Nanobody design against a Streptomyces SCP2 domain-containing protein

The starting design was a 114-residue nanobody (VHH), modelled with all three CDR loops and part of its framework against a largely helical face of an SCP2 domain-containing protein from Streptomyces. Every structure here was computed, and each verdict on binding reflects a prediction rather than a measured affinity.

Target sequence, possibly one domain of the protein: MAARTHDFRELRKLTEGRSAEEVEAAAVEACGGVDEVLDAVFTAYRDAFDPQRAGDAQGEFQFDVTTSAGTRQYTVAVGEGRCEARRGPGAPATAVTTVGLGNLLLMAAGEVTGFRLYGKKLLTTEGDLTAAIGFKDWFVFG

Starting nanobody: QVQLQESGGGLVQAGGSLRLSCAASGSIPDDLDMGWYRQAPGKQREFVAISNVEVTFLAGSVKGRFTISRDNAKNTVYLQMNSLEPEDTAVYYCNVYLGIVNYWGQGTQVTVSA

Here is the predicted structure of the unmutated complex.
């Protein structure tokens, strides 16, 4: 629980006052590559999962993250009070969200909501959009 | 820092309508995600609708019967509920997201009788 707070504090230092492009560049430099950044982000999501908030929720939430080095797929799987994060597509995906790495980091840091990005067409979702909107409520980010 | 005040709940017969209001006050940013959730007795809280200045979205179970609108000058969101069914009986909660912080109202009871 305390470790989840520390994970997001470092992210906020990196995102503060920066554009999505600047955030991506800074994160890649700090972590050594887009894959290292993404592994860290999705590990932080997994670790922020709160089973009491999620209740009976279940699903496979696929993220197609566009980066300067190409698109990467990650899936956050939720069910039976558990959360797993893995590389690769959902099996099958409840929802597929497409978002840029910089905007994903801004969203994880709390600088912007996913719904705001959706309204600006900087984030798109296919599949069960109601489930995708509810997804954020299952995590404690800070 | 942010306070929410809901109103408009009550008792209505099936097929009737109600309009809920939620006013946000305090430190309010320019572009605010405001929404509605509901919780029936013994059930988990479920998403109903969300709005910001760009877009609105309603859950499939209420699409076509409910609409969400807002008055940006008053930082107020409205939920117009038409063709109400007994299954819509619940406490309706307004919420606001400011970054990662989620603010909730006290809730307003909606009861739909057969």
């Amino acid at each position: 629980m305390a470790a989840r707070t520390h994970d997001f504090r470092e992210l906020r230092k990196l995102t503060e006052g920066r554009s999505a492009e600047e955030v991506e560049a800074a994160a890649v430099e700090a972590c050594g590559g887009v894959d290292e950044v993404l592994d860290a982000v999705f590990t932080a999501y997994r670790d922020a999962f709160d089973p009491q908030r999620a209740g009976d929720a279940q699903g496979e939430f696929q993220f197609d993250v566009t980066t300067s080095a190409g698109t990467r797929q990650y899936t956050v799987a939720v069910g039976e009070g558990r959360c797993e994060a893995r590389r690769g597509p959902g099996a099958p995906a409840t929802a597929v969200t497409t978002v840029g790495l910089g905007n994903l980091l801004l969203m994880a840091a709390g600088e912007v909501t996913g719904f705001r990005l959706y309204g600006k067409k900087l984030l798109t979702t296919e599949g069960d959009l109601t489930a995708a909107i509810g997804f954020k409520d299952w995590f404690v980010f800070g | 820092q942010v306070q929410l005040q809901e109103s408009g709940g009550g008792l209505v017969q099936a097929g009737g309508s109600l309009r809920l209001s939620c006013a946000a006050s305090g430190s309010i940013p320019d572009d605010l995600d405001m929404g509605w959730y509901r919780q029936a007795p013994g059930k988990q809280r479920e998403f109903v609708a969300i709005s910001n200045v760009e877009v609105t979205f309603l859950a499939g179970s209420v699409k076509g019967r409910f609409t969400i609108s807002r008055d940006n000058a008053k930082n107020t969101v409205y939920l117009q509920m038409n063709s109400l069914e007994p299954e819509d009986t619940a406490v309706y909660y307004c919420n606001v997201y400011l970054g990662i912080v989620n603010y909730w109202g006290q809730g307003t009871q909606v009861t739909v009788s057969a």

Residues are numbered sequentially along each chain, not by an antibody scheme. In CDR1, D31 formed a salt bridge with target R116, while D33 hydrogen-bonded to target T113 and lay against target F115. The CDR2 residues I50, N52, V55 and F57 also gathered around F115, with F57 reaching target L129, T130 and I133, and E54 pairing with target K120. In CDR3, Y97 rested on target K136 and hydrogen-bonded to target D137, and I100 met target G110 and F141. From the framework, Y37, Q44 and F47 contacted target D137, D56 and I133, respectively.

Each variant carried one or two nanobody mutations and was compared with the best design so far, from which it was made.

1. With D33N in CDR1 and Y97F in CDR3, predicted binding was far weaker. The variant could not be placed reliably on the target. Asparagine removed the charge from the side chain that had hydrogen-bonded to target T113, and phenylalanine lacked the hydroxyl available to target D137. Both were small changes in shape, suggesting that polar chemistry mattered at one or both sites.

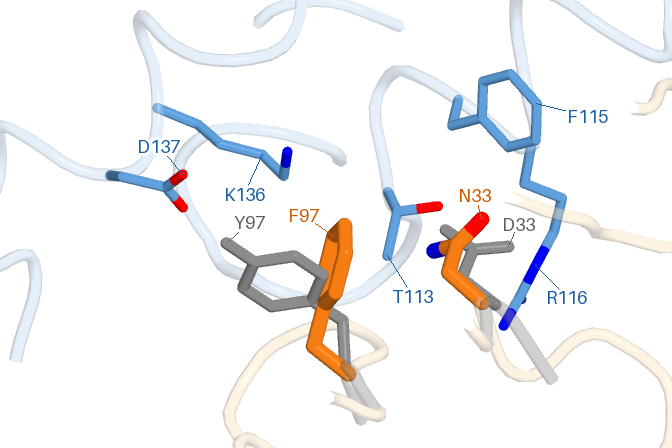
D33N and Y97F are laid onto the earlier design's pose near target T113, F115, K136 and D137, with old side chains gray, new ones orange and target residues blue. These views use one predicted model apiece and draw its polar contacts as dashes; the text counts only contacts that most of the models share.

2. The variant combining D33Q with S51W in CDR2 was predicted to bind much more weakly. No dependable binding arrangement emerged. Glutamine put a longer, neutral side chain beside target T113, while tryptophan replaced a small serine that had only grazed target F115. Either the lost charge or the added bulk could have been responsible.

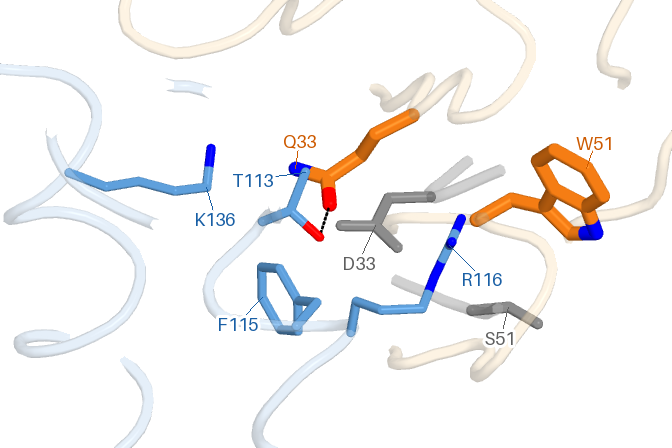
D33Q and S51W are shown with target T113, F115, R116 and K136.

3. Computed binding went down sharply when D33I was paired with N52I in CDR2. Both original residues had lain against target F115, so hydrophobic replacements might have seemed suitable, yet the modelled complex became uncertain. Isoleucine cannot make a side-chain hydrogen bond to target T113, and its branching may have fitted poorly at either position.

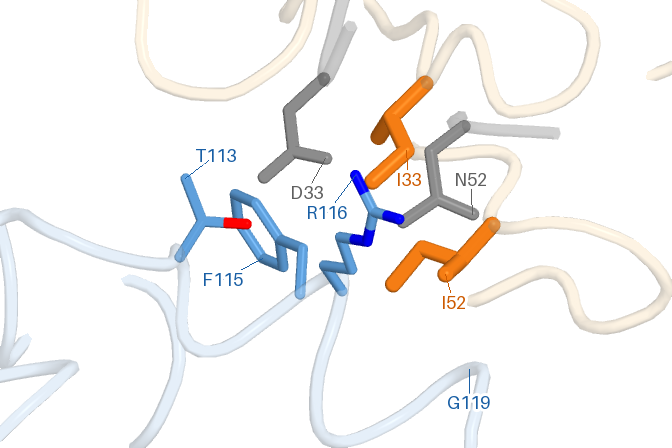
D33I and N52I appear beside target T113, F115, R116 and G119.

4. D31N in CDR1 and I50Y in CDR2 together made a far poorer predicted binder. Its position on the target was unresolved. Neutral asparagine could not keep the salt bridge to target R116, and tyrosine needed more room than the isoleucine that had rested on target F115. The effects of the two could not be separated.

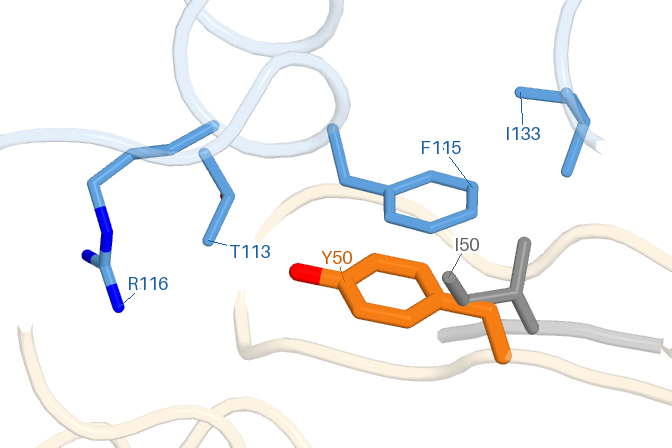
I50Y is shown among target T113, F115, R116 and I133.

5. N52Q alone was predicted to diminish binding greatly. The original asparagine had sat against target F115, and with glutamine there was no trustworthy model of the complex. Because the amide was retained and merely moved out by a methylene group, the result suggested a tight limit on side-chain length here.

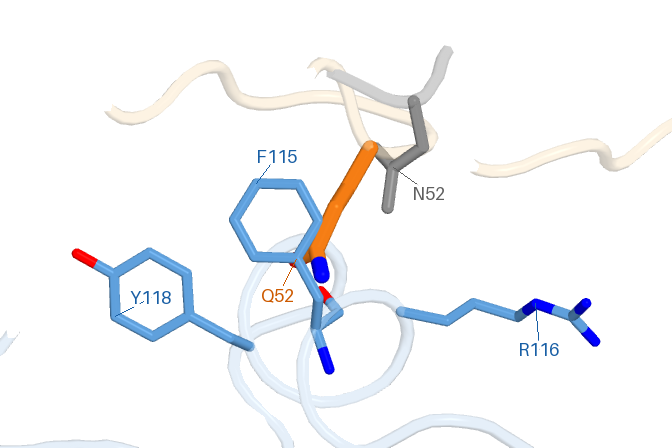
N52Q is overlaid on the earlier design's pose, next to target F115, R116 and Y118.

6. For I50V with S51Q, both in CDR2, predicted binding was weaker. The smaller V50 still touched target F115, but Q51 made no lasting target contact, and nanobody N52 and F57 both lost their packing against F115. Framework Y37 gained a hydrogen bond to target K136, which apparently did not compensate for the looser enclosure of the aromatic ring.

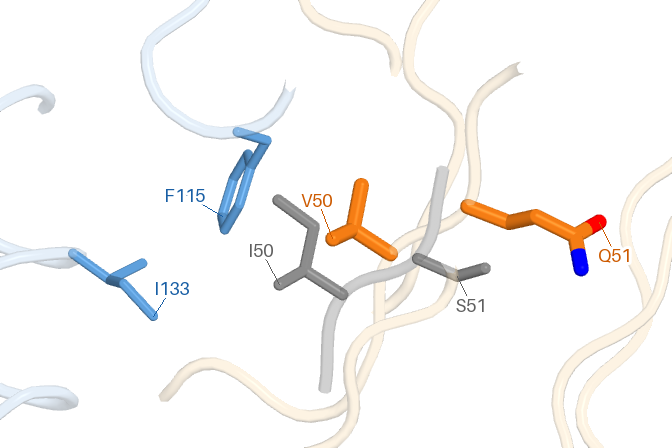
I50V and S51Q are drawn with target F115 and I133.

7. A59P in CDR2 and G99L in CDR3 gave a variant predicted to bind more tightly. The contacts offered little explanation: P59 only brushed target T130, as alanine had, and L99 lightly touched target G110, where glycine had skimmed G110 and T113. Introducing proline and replacing glycine both restrict a backbone, so steadier loops were one possible cause. Both mutations were carried forward.

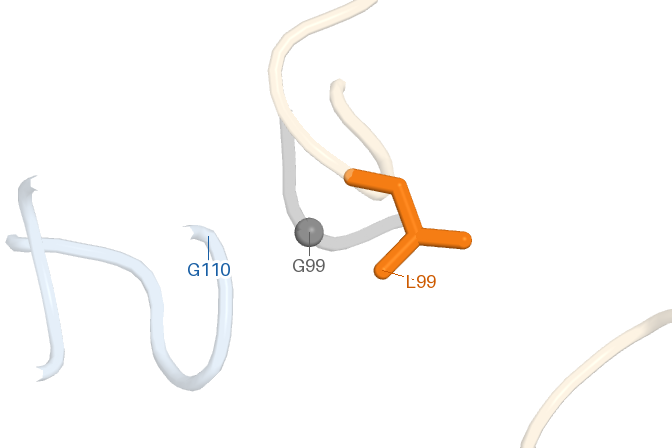
G99L is shown beside target G110.

8. The pair D31E and N102D, in CDR1 and CDR3, was predicted to diminish binding severely. E31 kept the salt bridge to target R116 and made a backbone hydrogen bond to it, but no longer packed against it. N102 had hydrogen-bonded to target D137 in the best design so far, whereas D102 had no stable target contact. Repulsion between the aspartates was plausible, although D31E may also have contributed.

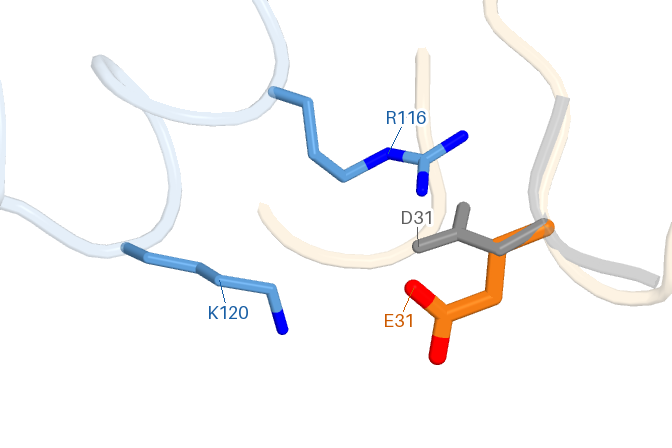
D31E is pictured with target R116 and K120.

9. With N52Y as the only mutation, computed binding fell steeply. An aromatic ring might in principle have stacked on target F115, where asparagine had packed, but the variant found no convincing placement. As with glutamine, the likeliest reading was that this part of CDR2 had no room for a larger residue.

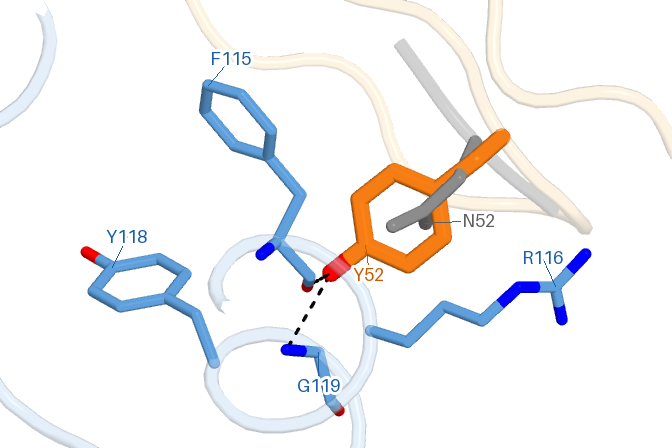
N52Y appears with target F115, R116, Y118 and G119.

10. E54D and F57Y, both in CDR2, produced a better predicted binder. The shorter D54 retained the salt bridge to target K120 and the contact with target G119, though it stopped packing on the lysine. Y57 preserved the ring's contacts with target F115, L129, T130 and I133 and added a hydrogen bond to T130. Tyrosine seemed well matched to a hydrophobic patch with a polar edge, but neither mutation was tested alone. Both entered the best design so far.

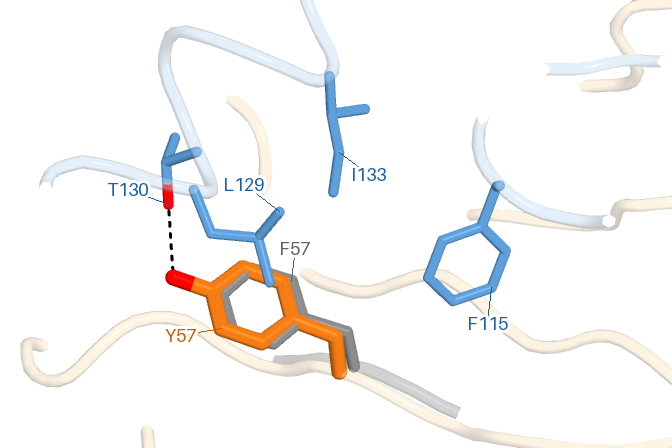
F57Y is shown against target F115, L129, T130 and I133.

11. The Y57E variant was predicted to bind far more weakly. Glutamate still reached target F115, L129 and I133 and hydrogen-bonded to target Y118, but it lost both the packing and the hydrogen bond with target T130. Nanobody I100 also picked up a contact with target F8. Despite these new contacts, exchanging a broad ring for a charged group among hydrophobic side chains was probably costly, since a carboxylate gives up favorable hydration when buried.

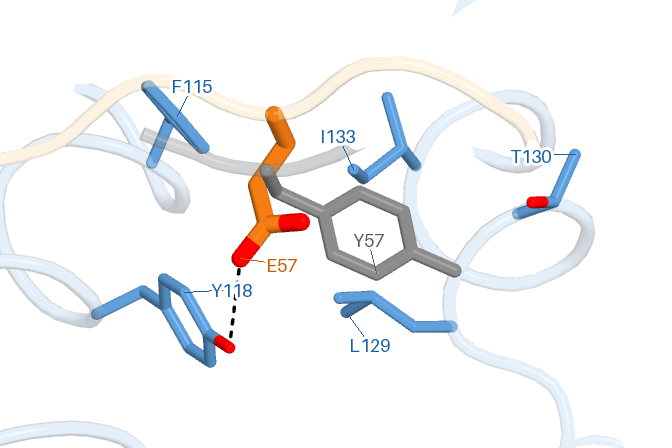
Y57E is drawn among target F115, Y118, L129, T130 and I133.

12. Predicted binding was much weaker with D33T in CDR1 and N102K in CDR3. Threonine could in principle have kept a hydrogen bond to target T113, and lysine might have paired with target D137, the partner of N102. Neither possibility could be assessed, because the docking geometry was too uncertain. Offering a complementary charge was evidently not sufficient in this combination.

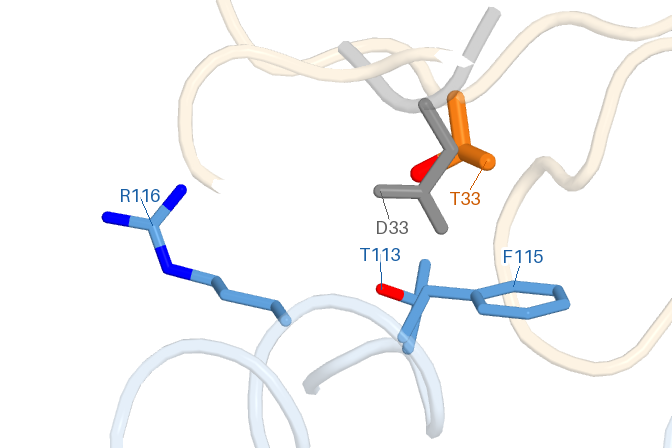
D33T is shown near target T113, F115 and R116.

13. On its own, S51D in CDR2 sent computed binding down by a large margin. Aspartate only skimmed target F115, just as serine had, while nanobody Y37 gained a hydrogen bond to target D137 and P59 settled against target T130. These contacts did not account for the decline. A larger, charged side chain may have been hard to accommodate within the nanobody's own loop.

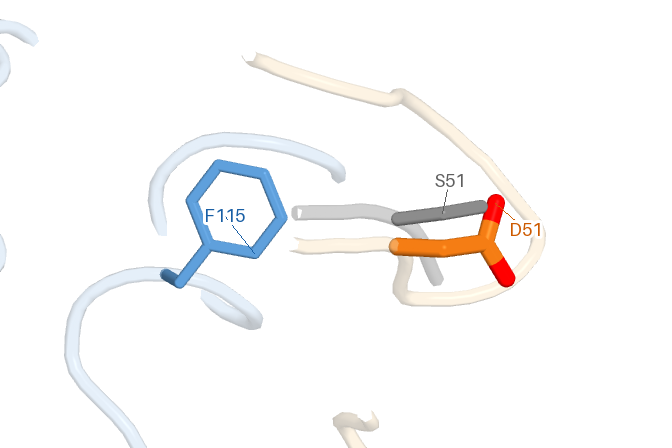
S51D appears beside target F115.

14. N52W together with V55L, both in CDR2, yielded a much poorer predicted binder. The complex could not be modelled with confidence. In the best design so far, N52 both packed on target F115 and hydrogen-bonded to its backbone, while V55 nestled against target F115, Y118 and G119. Crowding by tryptophan would fit the earlier results at position 52, leaving the effect of leucine unknown.

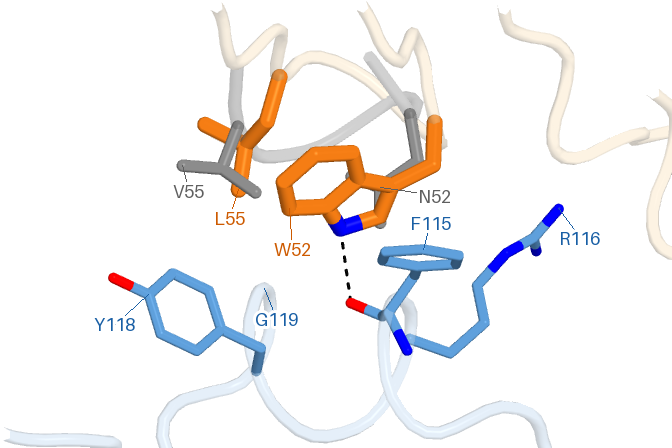
N52W and V55L are pictured with target F115, R116, Y118 and G119.

15. The single CDR3 mutation I100N was predicted to boost binding. Isoleucine had packed against target F141, and asparagine kept that contact while adding a hydrogen bond to the backbone of target A108. Backbone groups near the end of a helix often lack partners, which may explain why a small amide suited this spot better than a purely hydrophobic side chain. N100 was carried forward.

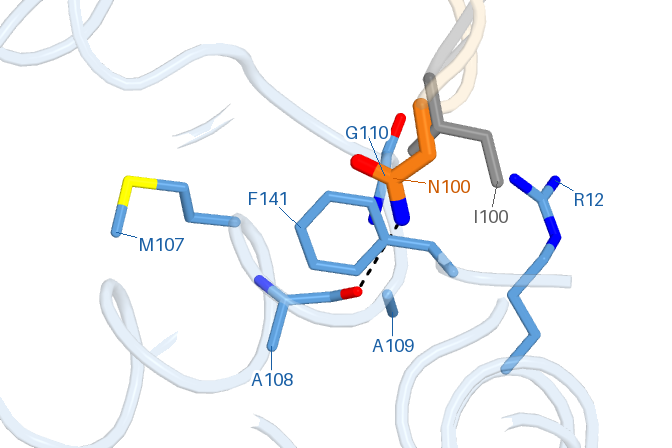
I100N is shown with target R12, M107, A108, A109, G110 and F141.

16. When D33E in CDR1 was combined with Y97K in CDR3, predicted binding became far weaker. E33 kept the aspartate's contacts with target T113 and F115, but K97 placed a positive charge near target K136, on which tyrosine had rested. Elsewhere, nanobody D31 stopped packing on target R116, and N52 and N100 lost their hydrogen bonds to the target backbone. New contacts, including a salt bridge from nanobody D54 to target R116, did not offset this. Repulsion between the lysines was a likely factor, though the longer E33 could also have shifted the fit.

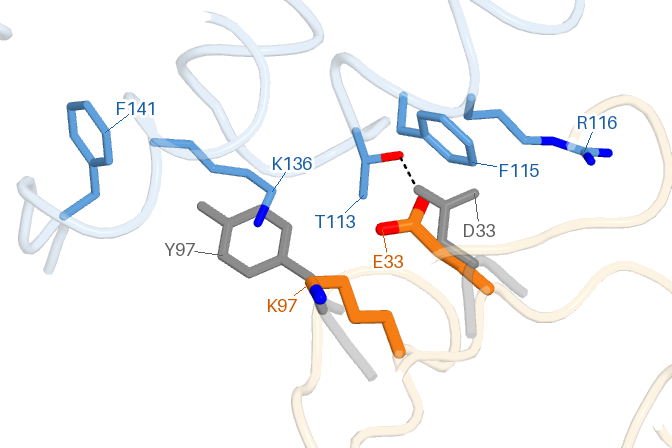
D33E and Y97K are drawn with target T113, F115, R116, K136 and F141.

17. I50M in CDR2 with L99M in CDR3 left predicted binding about the same. M50 packed on target F115 as isoleucine had. M99 sat more fully against target G110, where leucine had only brushed G110 and R12, and nanobody Y97 gained contact with target T113. Flexible hydrophobic side chains appeared acceptable at both sites, but neither mutation was kept.

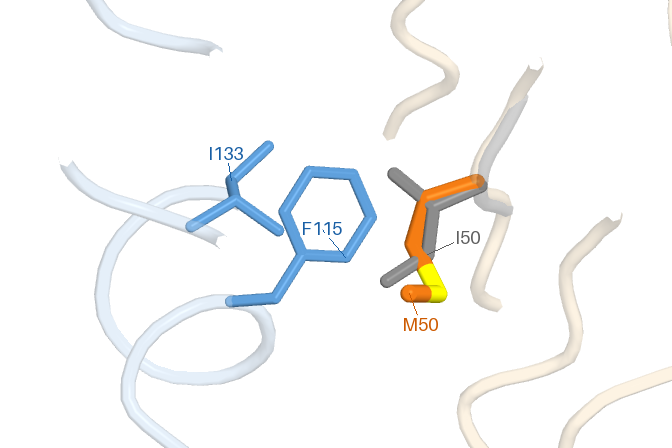
I50M is shown next to target F115 and I133.

18. With I50L alone, computed binding was essentially unchanged. Leucine maintained the packing on target F115 and also reached target I133. Together with the methionine result, this suggested that the CDR2 position accepted medium-sized hydrophobic residues of differing shape, and that an added contact need not bring a predicted gain. Isoleucine was retained.

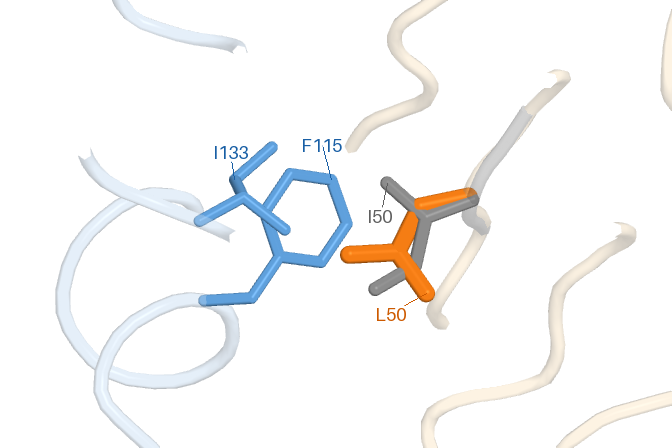
I50L appears with target F115 and I133.

The best design overall was variant 15, which carried E54D, F57Y, A59P, G99L and I100N. It was predicted to bind far more tightly than the starting design, and its interface was modelled with confidence.

Final nanobody: QVQLQESGGGLVQAGGSLRLSCAASGSIPDDLDMGWYRQAPGKQREFVAISNVDVTYLPGSVKGRFTISRDNAKNTVYLQMNSLEPEDTAVYYCNVYLLNVNYWGQGTQVTVSA

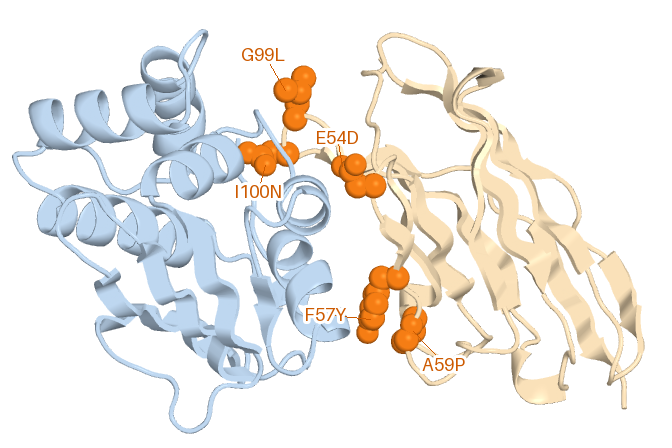
The whole final complex is shown with the target in pale blue, the nanobody in pale orange and the side chains that differ from the start as orange spheres.

The predictions favored a binder that closely surrounded target F115, using nanobody D33, I50, N52, V55 and Y57. Position 52 was best left as asparagine, compact and able to hydrogen-bond to the target backbone. Position 50 accepted isoleucine, leucine or methionine. Position 57 favored an aromatic ring over target L129 and I133, with tyrosine also bonding to target T130 and framework F47 packing alongside. Aspartate was the safest choice at 33, facing target T113, although every replacement there came with a second mutation.

Around this center, the favored design placed acidic residues at 31 and 54 opposite target R116 and K120, and tyrosine at 97 against target K136. Neutral amides at 100 and 102 served the backbone of target A108 and the side chain of target D137. P59 and L99 helped as a pair, for reasons the contacts left unclear. The predictions argued against enlarging N52, replacing the small S51, or putting a carboxylate at 57. More tentatively, since those mutations came in pairs, they also argued against placing like charges opposite target K136 or D137.